# Antibody changes at an arginine-centred site on a pentapeptide repeat protein

An arginine on a target loop stood out at this site, lying within reach of both chains of the starting antibody. The target was a pentapeptide repeat-containing protein from Streptomyces filipinensis, possibly a single domain of it, and the binder was an antibody Fv. All structures and outcomes here were computed, and none was measured.

Target sequence: MRIGGVLALEQVVQDAPEQATHAAQVLGHFVRDRAPPRPGYAPDGEPTPTDTSLPTIPEADVQVALTSLTRPKSRAHVDQSEMLSFATLYLAGARLFGADLTRADLSWANLTDVPGLTPEQVRSARINAETVLPPNIRTAVGLSTT

Starting antibody: VH: DVQLQESGPSLVKPSQTLSLTCSVTGDSIDNGFWSWIRKFPGNRLEYMGYVAYGDDKLYNPSLKSRISITRDTSKNQYYLDLNSVTTEDTATYYCANDYFEYWGQGTLVTVSA VL: DIVLTQSPATLSVTPGNSVSLSCRASQSLSLYLHWYQQKSHESPRLLIKYRNKRASGIPSRFRGRGRGTRFRLSINSVETEDFGMYFCQQDKKFLATFGGGTKLEIK

Predicted starting complex, target first:
Amino acid sequence: MRIGGVLALEQVVQDAPEQATHAAQVLGHFVRDRAPPRPGYAPDGEPTPTDTSLPTIPEADVQVALTSLTRPKSRAHVDQSEMLSFATLYLAGARLFGADLTRADLSWANLTDVPGLTPEQVRSARINAETVLPPNIRTAVGLSTT
Amino acid sequence: DVQLQESGPSLVKPSQTLSLTCSVTGDSIDNGFWSWIRKFPGNRLEYMGYVAYGDDKLYNPSLKSRISITRDTSKNQYYLDLNSVTTEDTATYYCANDYFEYWGQGTLVTVSA
Amino acid sequence: DIVLTQSPATLSVTPGNSVSLSCRASQSLSLYLHWYQQKSHESPRLLIKYRNKRASGIPSRFRGRGRGTRFRLSINSVETEDFGMYFCQQDKKFLATFGGGTKLEIK
Repeated sequence: MRIGGVLALEQVVQDAPEQATHAAQVLGHFVRDRAPPRPGYAPDGEPTPTDTSLPTIPEADVQVALTSLTRPKSRAHVDQSEMLSFATLYLAGARLFGADLTRADLSWANLTDVPGLTPEQVRSARINAETVLPPNIRTAVGLSTT
Repeated sequence: DVQLQESGPSLVKPSQTLSLTCSVTGDSIDNGFWSWIRKFPGNRLEYMGYVAYGDDKLYNPSLKSRISITRDTSKNQYYLDLNSVTTEDTATYYCANDYFEYWGQGTLVTVSA
Repeated sequence: DIVLTQSPATLSVTPGNSVSLSCRASQSLSLYLHWYQQKSHESPRLLIKYRNKRASGIPSRFRGRGRGTRFRLSINSVETEDFGMYFCQQDKKFLATFGGGTKLEIK
């Protein structure tokens, strides 16, 4: 029931570009609130999901927000000090074709089975050894298996 | 393991440029975010800025146009230049990776006439 | 700028006792609060990342907690190697900032 309630950053950029940073902040909070945390990274006092309860693709409202937040034309109007805060999130199967991930924080994020992810997208983002990436991408950016 | 090592002069005169090098082993500086941080007498830490993939850079506004952070990926080194120093720039300078998980040993730079 | 205020500035403790250090932020940090230890003549050492996750090799007597604007670092049964400076740090937005530090010293 939340698909129709997701703010479209591209519409904000078209109508009121000076509000793009605020709209991106709202969408970023929505993603962080709605996407599952990686097991072991849930906020204090929140239930920790199990691997067997995690979705194989993001919920539709999360996916729409991800697409909106990462659209290159829209991101050009967002203050460069704003990081895309995806650290510790479970984003398996997310559709990130053509997404601008510059300065996105993917530390400890799970990007298992993300179709079409490119090494260039990942190199522009903040990652660490714990970031879960498709194997071919992990190799391309020089991360070893642990 | 990633290792970082600062090098450069330990004494700089006021109005001159402080220039430091960070040599990195165990990871390529072409990827990720590579930072400079300084610690003043009295234990106050100040983040100075980074250089990253595609020569993306972001500097602490308090340093305005005095700071330049550059890199040479063929040498796996990145650099700090701080212009027009004063005695207030006396500090221990650290290079660090993006998460500040790996730090250099630090180099004390004294600005003194 | 996001301001981090650490308290107390100095904390004296007898080894074996437990302590708690505070860090307060001028705005909500989500998960972006980290803790460092710095002993004399050493570089800062990451203790706790993302509010409550111990870094590799950090003993279980170190525990982070908190939410919103209020964060704490607990050290259960302080050992002699634990004395030194402790800093909190945020990077929710560009311009990482550090707290002023808490000096943990022997009583």

Numbering runs sequentially along each chain. Antibody residues are labelled heavy or light, and all others belong to the target.

The arginine was Arg126, which initially formed salt bridges with heavy Asp98 and light Asp91 and lay against heavy Phe33 and heavy Tyr99. Nearby, Arg103 paired with heavy Asp56, while Asp105 and Ser107 offered hydrogen bonds to light-chain tyrosines. Each trial was built on, and compared with, the parent sequence, meaning the best design up to that point.

## Trial 1: heavy Asn31Met, Phe33Tyr, Tyr50Leu and Tyr99Phe

Together, these heavy-chain changes were predicted to be harmful, and they were dropped. In the parent sequence, heavy Asn31 in CDR-H1 hydrogen-bonded to the Val141 backbone, heavy Phe33 lay against Arg103 and Arg126, and heavy Tyr50 grazed Arg103. Heavy Tyr99 in CDR-H3 hydrogen-bonded to Ser107 and the Ile127 backbone.

Methionine and phenylalanine removed the polar groups at heavy 31 and 99, which may have mattered. However, the variant could not be placed reliably on the target, and no single change could be blamed.

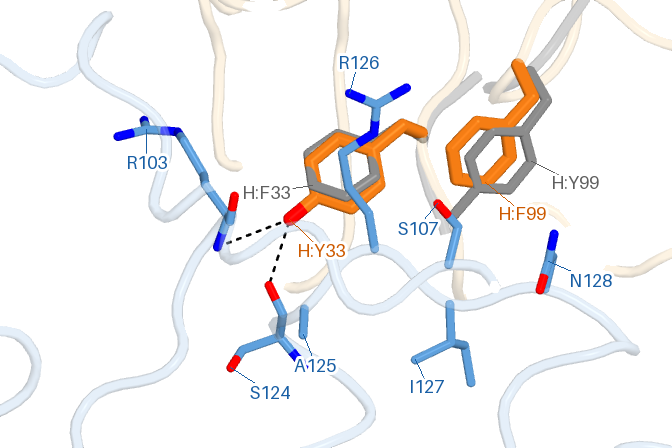
Heavy Tyr99Phe and Phe33Tyr near Arg103, Ser107 and Arg126, with old side chains in gray, new ones in orange and target residues in blue. Dashes in these pictures mark polar contacts in a single prediction; the text goes by what most predictions agree on, which may be fewer bonds.

## Trial 2: light Leu31Arg, Asn52Tyr, Lys53Arg and Ala96Leu

Computed binding went down with this set, so the parent sequence stayed. Light Leu31 in CDR-L1 had rested against Arg32, and light Lys53 in CDR-L2 against Tyr41. Light Asn52 and Ala96 had no consistent partner. An arginine at light 31 could have been repelled by Arg32, but without a dependable model of the complex, that remained a guess.

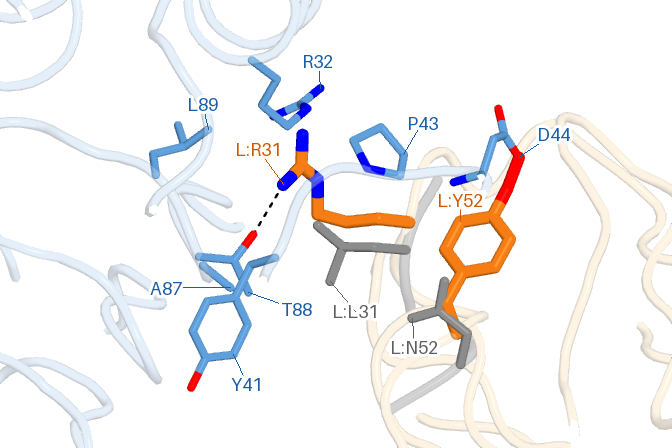
Light Leu31Arg and Asn52Tyr near Arg32, Tyr41, Pro43 and Asp44.

## Trial 3: heavy Phe33Trp and Tyr99Glu, light Tyr32Asn and Arg51Thr

This combination was predicted to be harmless, but it offered no gain and was not kept. The larger ring of heavy Trp33 retained Arg103 and Arg126 and also reached Met83. Heavy Glu99 preserved the hydrogen bond to Ser107 while losing the tyrosine's contacts with Arg126 and Ile127.

Light Asn32 only brushed Ser85 and Asp105, where tyrosine had made hydrogen bonds, and light Thr51 gave up a marginal contact with the loop around Pro43. Gains and losses may have cancelled.

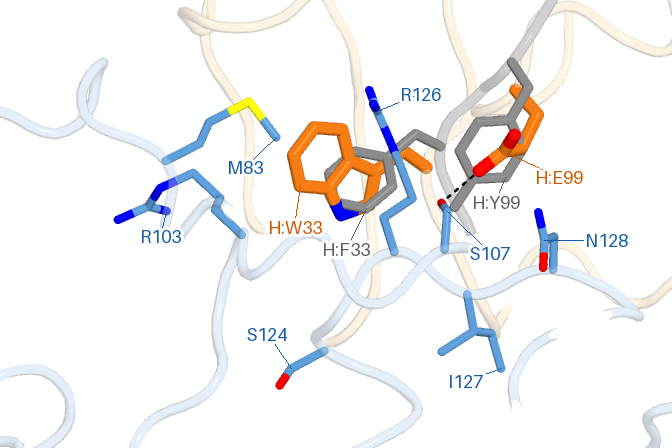
Heavy Tyr99Glu and Phe33Trp with Met83, Arg103, Ser107 and Arg126.

## Trial 4: light Tyr32Val

Valine at light 32 was predicted to be harmful and was discarded. This short, nonpolar side chain could not replace the tyrosine's hydrogen bonds to Ser85 and Asp105, and it made only faint contact with Ser85. The position probably suited a polar group. Asparagine had also lost those bonds in trial 3 without an overall penalty, although its polarity or the accompanying changes may have compensated.

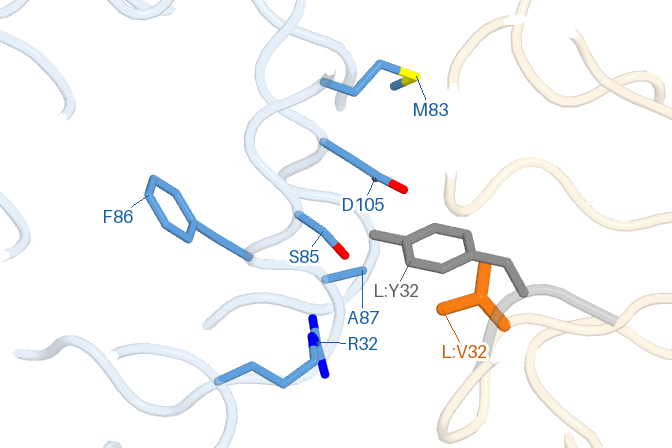
Light Tyr32Val beside Met83, Ser85 and Asp105.

## Trial 5: heavy Leu58Ile, light Leu31Lys, Arg51Gly and Lys53Arg

Computed binding fell sharply, and none of these changes was carried forward. Previously, heavy Leu58 in CDR-H2 had met Gln80, light Leu31 had met Arg32, and light Lys53 had met Tyr41, with light Arg51 skimming Ala42 to Asp44.

As in trial 2, a positive charge was introduced at the position facing Arg32, and glycine may also have loosened CDR-L2. The variant's placement was too uncertain to confirm either explanation.

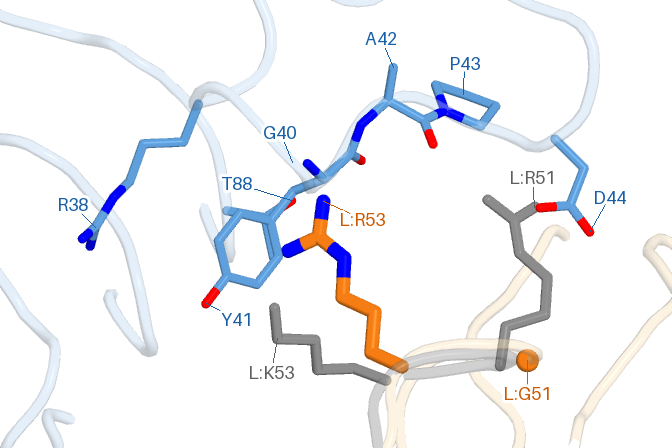
Light Lys53Arg and Arg51Gly near Tyr41, Ala42, Pro43 and Asp44, with the variant laid onto the earlier design's pose.

## Trial 6: heavy Leu58Ala

Shortening this leucine was predicted to be harmful, and the parent sequence was retained. Alanine lacked the bulk that had rested against Gln80. Leucine may also have supported neighbouring antibody side chains, but no trustworthy arrangement emerged for the variant, leaving the cause unresolved.

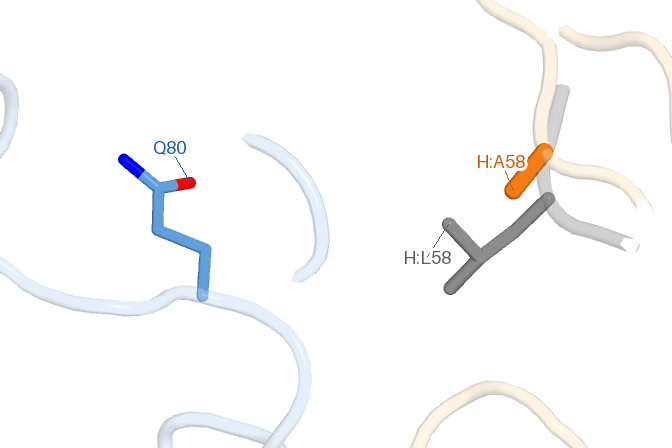
Heavy Leu58Ala beside Gln80.

## Trial 7: heavy Tyr50Pro

With proline at heavy 50, computed binding went down steeply, and the change was rejected. The tyrosine had only grazed Arg103, so lost contact hardly explained the result, and the variant found no reliable position on the target. Proline restricts the backbone and lacks an amide hydrogen, so it may have distorted the strand leading into CDR-H2.

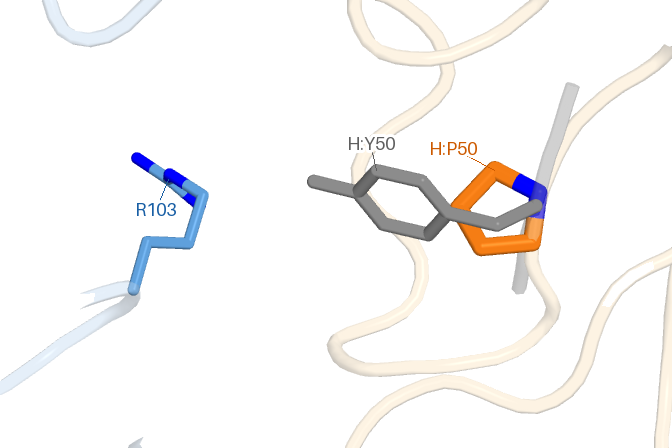
Heavy Tyr50Pro beside Arg103.

## Trial 8: light Phe94Trp

Tryptophan at this CDR-L3 position was predicted to be very helpful, and the variant became the parent sequence. Phenylalanine had touched Ser81 and formed a backbone-to-backbone hydrogen bond with it. Tryptophan kept both interactions, extended to Met83, Arg103 and Arg126, and hydrogen-bonded to the Arg103 backbone.

The indole probably suited this spot because it combines a broad face, good against methionine and arginine, with an NH donor that phenylalanine lacks. The gain came even though heavy Asp98 lost its salt bridge to Arg126 and light Leu31 left Arg32.

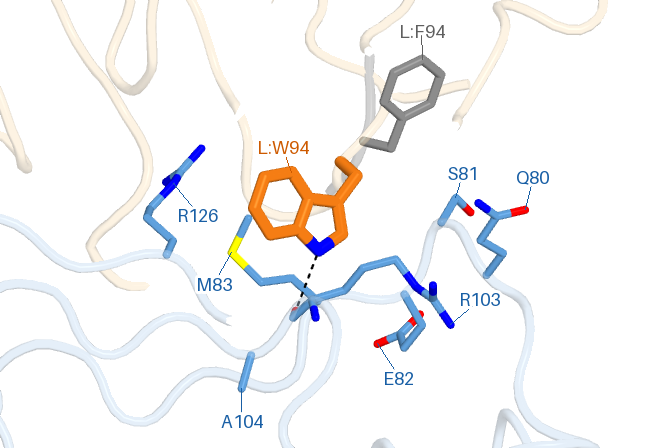
Light Phe94Trp among Ser81, Met83, Arg103 and Arg126.

## Trial 9: light Asn52Ser

Computed binding held level, and asparagine stayed. In the new parent sequence, light Asn52 hydrogen-bonded to Asp44, whereas serine bonded to the Pro43 backbone. Elsewhere, the light chain gained contact with Met83 and the heavy chain lost contact with Gln80 and Ser81. Either small polar residue seemed able to find a partner on this target loop.

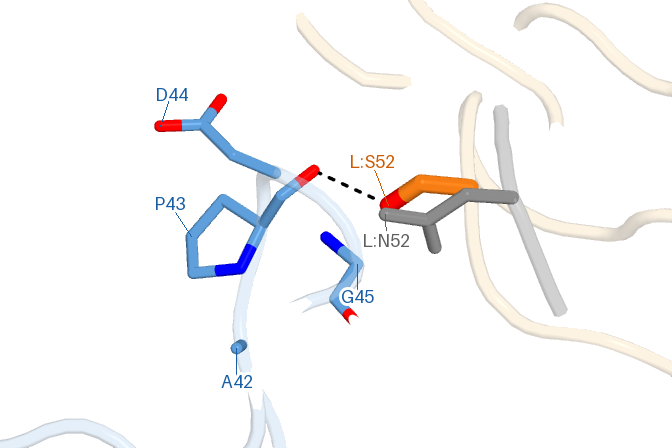
Light Asn52Ser beside Pro43 and Asp44.

## Trial 10: heavy Asn31Gln, Tyr50Lys, Tyr53Ser and Tyr99Phe

These changes were predicted to be very harmful as a group and were abandoned. Heavy Lys50 put a positive charge close to Arg126, and heavy Ser53 lost most of the tyrosine's contact with Arg123 and Ser124. Heavy Phe99 still lay against Ser107 and Arg126 but could not hydrogen-bond to Ser107 or the Ile127 backbone. Heavy Gln31 kept Arg123 and reached Val141.

Charge repulsion, lost ring surface and the missing hydroxyl were all plausible causes, and the trial did not separate them.

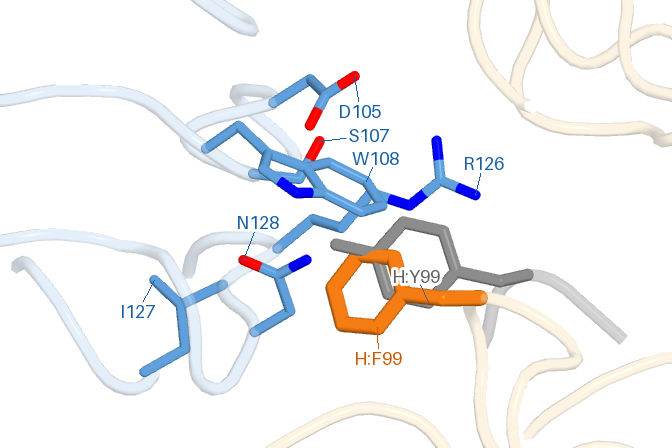
Heavy Tyr99Phe near Ser107, Arg126, Ile127 and Asn128.

## Trial 11: heavy Asp98Ser

Computed binding went up with serine in CDR-H3, and this change joined light Trp94 in the parent sequence. Since trial 8, heavy Asp98 had made only glancing contact with Arg126 and Ile127. Serine settled against Arg126 and hydrogen-bonded to it through its own backbone, while heavy Phe33 gained contact with Ser124.

A carboxylate is costly to strip of water when it has no salt bridge, so a small neutral residue may have fitted better. Heavy Leu58 lost Gln80 here, suggesting that this contact alone did not explain trial 6.

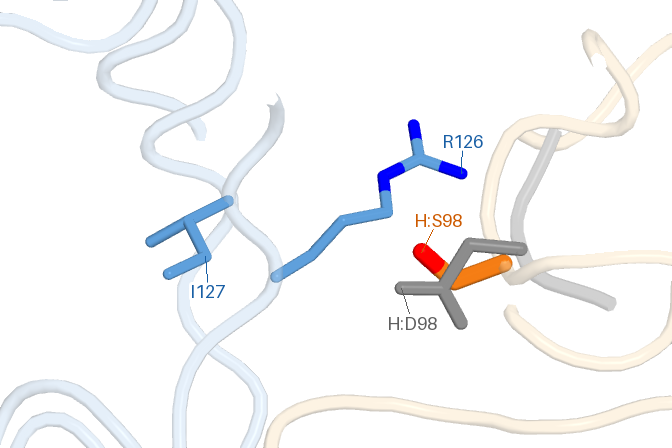
Heavy Asp98Ser beside Arg126 and Ile127.

## Trial 12: heavy Asn31Thr, Lys57Ala and Tyr99His, light Ser30Trp

The set was predicted to be helpful, and all of it entered the parent sequence. Light Trp30 in CDR-L1 spread over Arg32 and Leu89, where serine had merely brushed Arg32. Heavy His99 stayed against Arg126 and restored a hydrogen bond to Ser107 that the preceding design lacked, while giving up Trp108 and Asn128.

Heavy Ala57 bonded through its backbone to Gln80, replacing a lysine that had sat near the like-charged Arg103. Heavy Thr31 still touched Arg123 but lost the asparagine's hydrogen bonds to it and to the Val141 backbone. The antibody also shifted on the target, so no individual change could take the credit.

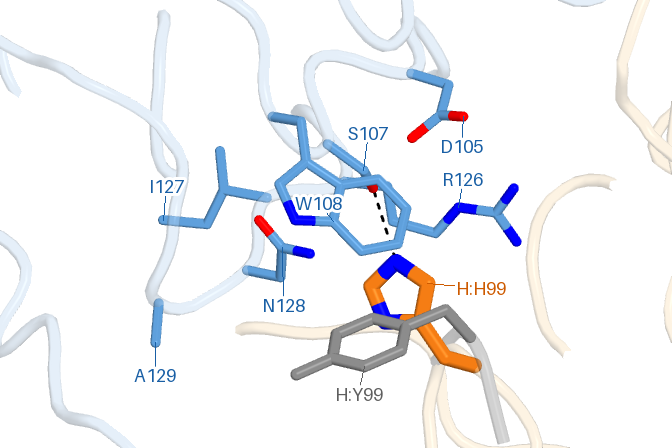
Heavy Tyr99His near Ser107, Trp108, Arg126 and Asn128.

## Trial 13: light Tyr50Arg

Arginine at this CDR-L2 position was predicted to be harmless, and with no gain it was not adopted. Light Tyr50 had covered Ala87, Ser107 and Trp108 and hydrogen-bonded to Asp105, Ser107 and Arg126. Arginine lost those bonds and lay against Tyr41 and Trp108, whose rings suit a flat cation. Together with a new hydrogen bond from heavy His99 to Arg126, this may have offset the loss.

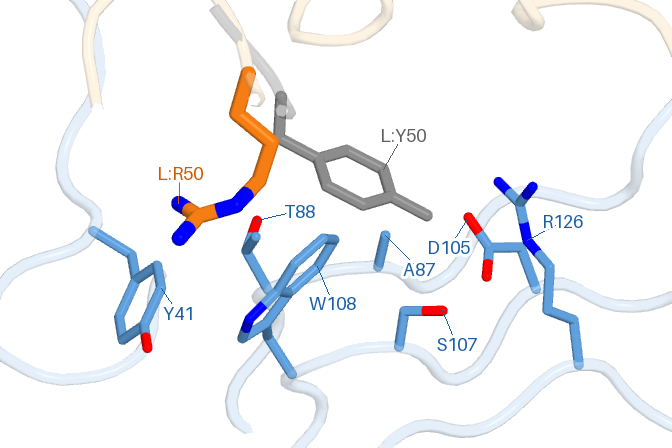
Light Tyr50Arg among Tyr41, Asp105, Ser107 and Trp108.

## Trial 14: light Tyr32Lys

Computed binding was essentially unchanged, so tyrosine remained. It had lain along Met83, Ser85 and Ala87, with hydrogen bonds to Asp105 and the backbones of Phe86 and Ala87. Lysine instead formed a salt bridge with Asp105 and a hydrogen bond to Ser85, but brought its charge close to Arg126. Alongside the valine and asparagine results, this suggested that polarity mattered more here than the ring itself.

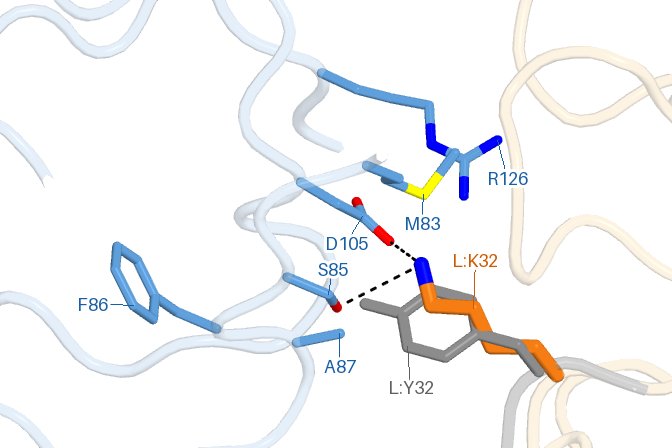
Light Tyr32Lys among Ser85, Asp105 and Arg126.

## The resulting design

The best design came from trial 12 and carried heavy Asn31Thr, Lys57Ala, Asp98Ser and Tyr99His with light Ser30Trp and Phe94Trp. Its computed binding was far above that of the starting antibody, and its interface was modelled with confidence.

Final antibody: VH: DVQLQESGPSLVKPSQTLSLTCSVTGDSIDTGFWSWIRKFPGNRLEYMGYVAYGDDALYNPSLKSRISITRDTSKNQYYLDLNSVTTEDTATYYCANSHFEYWGQGTLVTVSA VL: DIVLTQSPATLSVTPGNSVSLSCRASQSLWLYLHWYQQKSHESPRLLIKYRNKRASGIPSRFRGRGRGTRFRLSINSVETEDFGMYFCQQDKKWLATFGGGTKLEIK

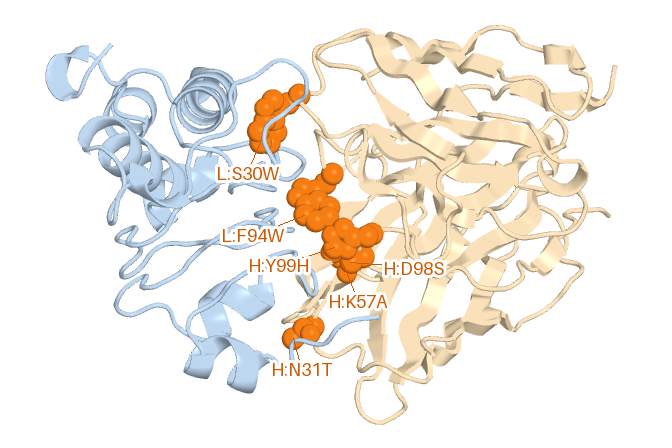
The whole final complex, with the target in pale blue, the antibody in pale orange and side chains that differ from the start as orange spheres.

## What the predictions favored at this site

The predictions favored aromatic surface around Arg103 and Arg126, most clearly tryptophan at light 94, with heavy Phe33 alongside. Salt bridges from heavy Asp56 to Arg103 and light Asp91 to Arg126 persisted from start to finish, though neither position was varied. At heavy 98, small neutral serine was preferred to an aspartate that had lost its partner.

Around Ser85, Asp105 and Ser107, polar side chains appeared suitable: tyrosine or lysine at light 32, and a hydrogen-bonding residue such as histidine at heavy 99. Light 50 accepted tyrosine or arginine against Trp108. Tryptophan at light 30 covered Arg32 and Leu89, although it, like heavy His99, was tested only in combination.

The clearest changes to avoid were proline at heavy 50, alanine at heavy 58 and valine at light 32. Positive charges at heavy 50 or light 31, and phenylalanine at heavy 99, appeared only in sets predicted to be harmful, which made them suspect without establishing their individual effects.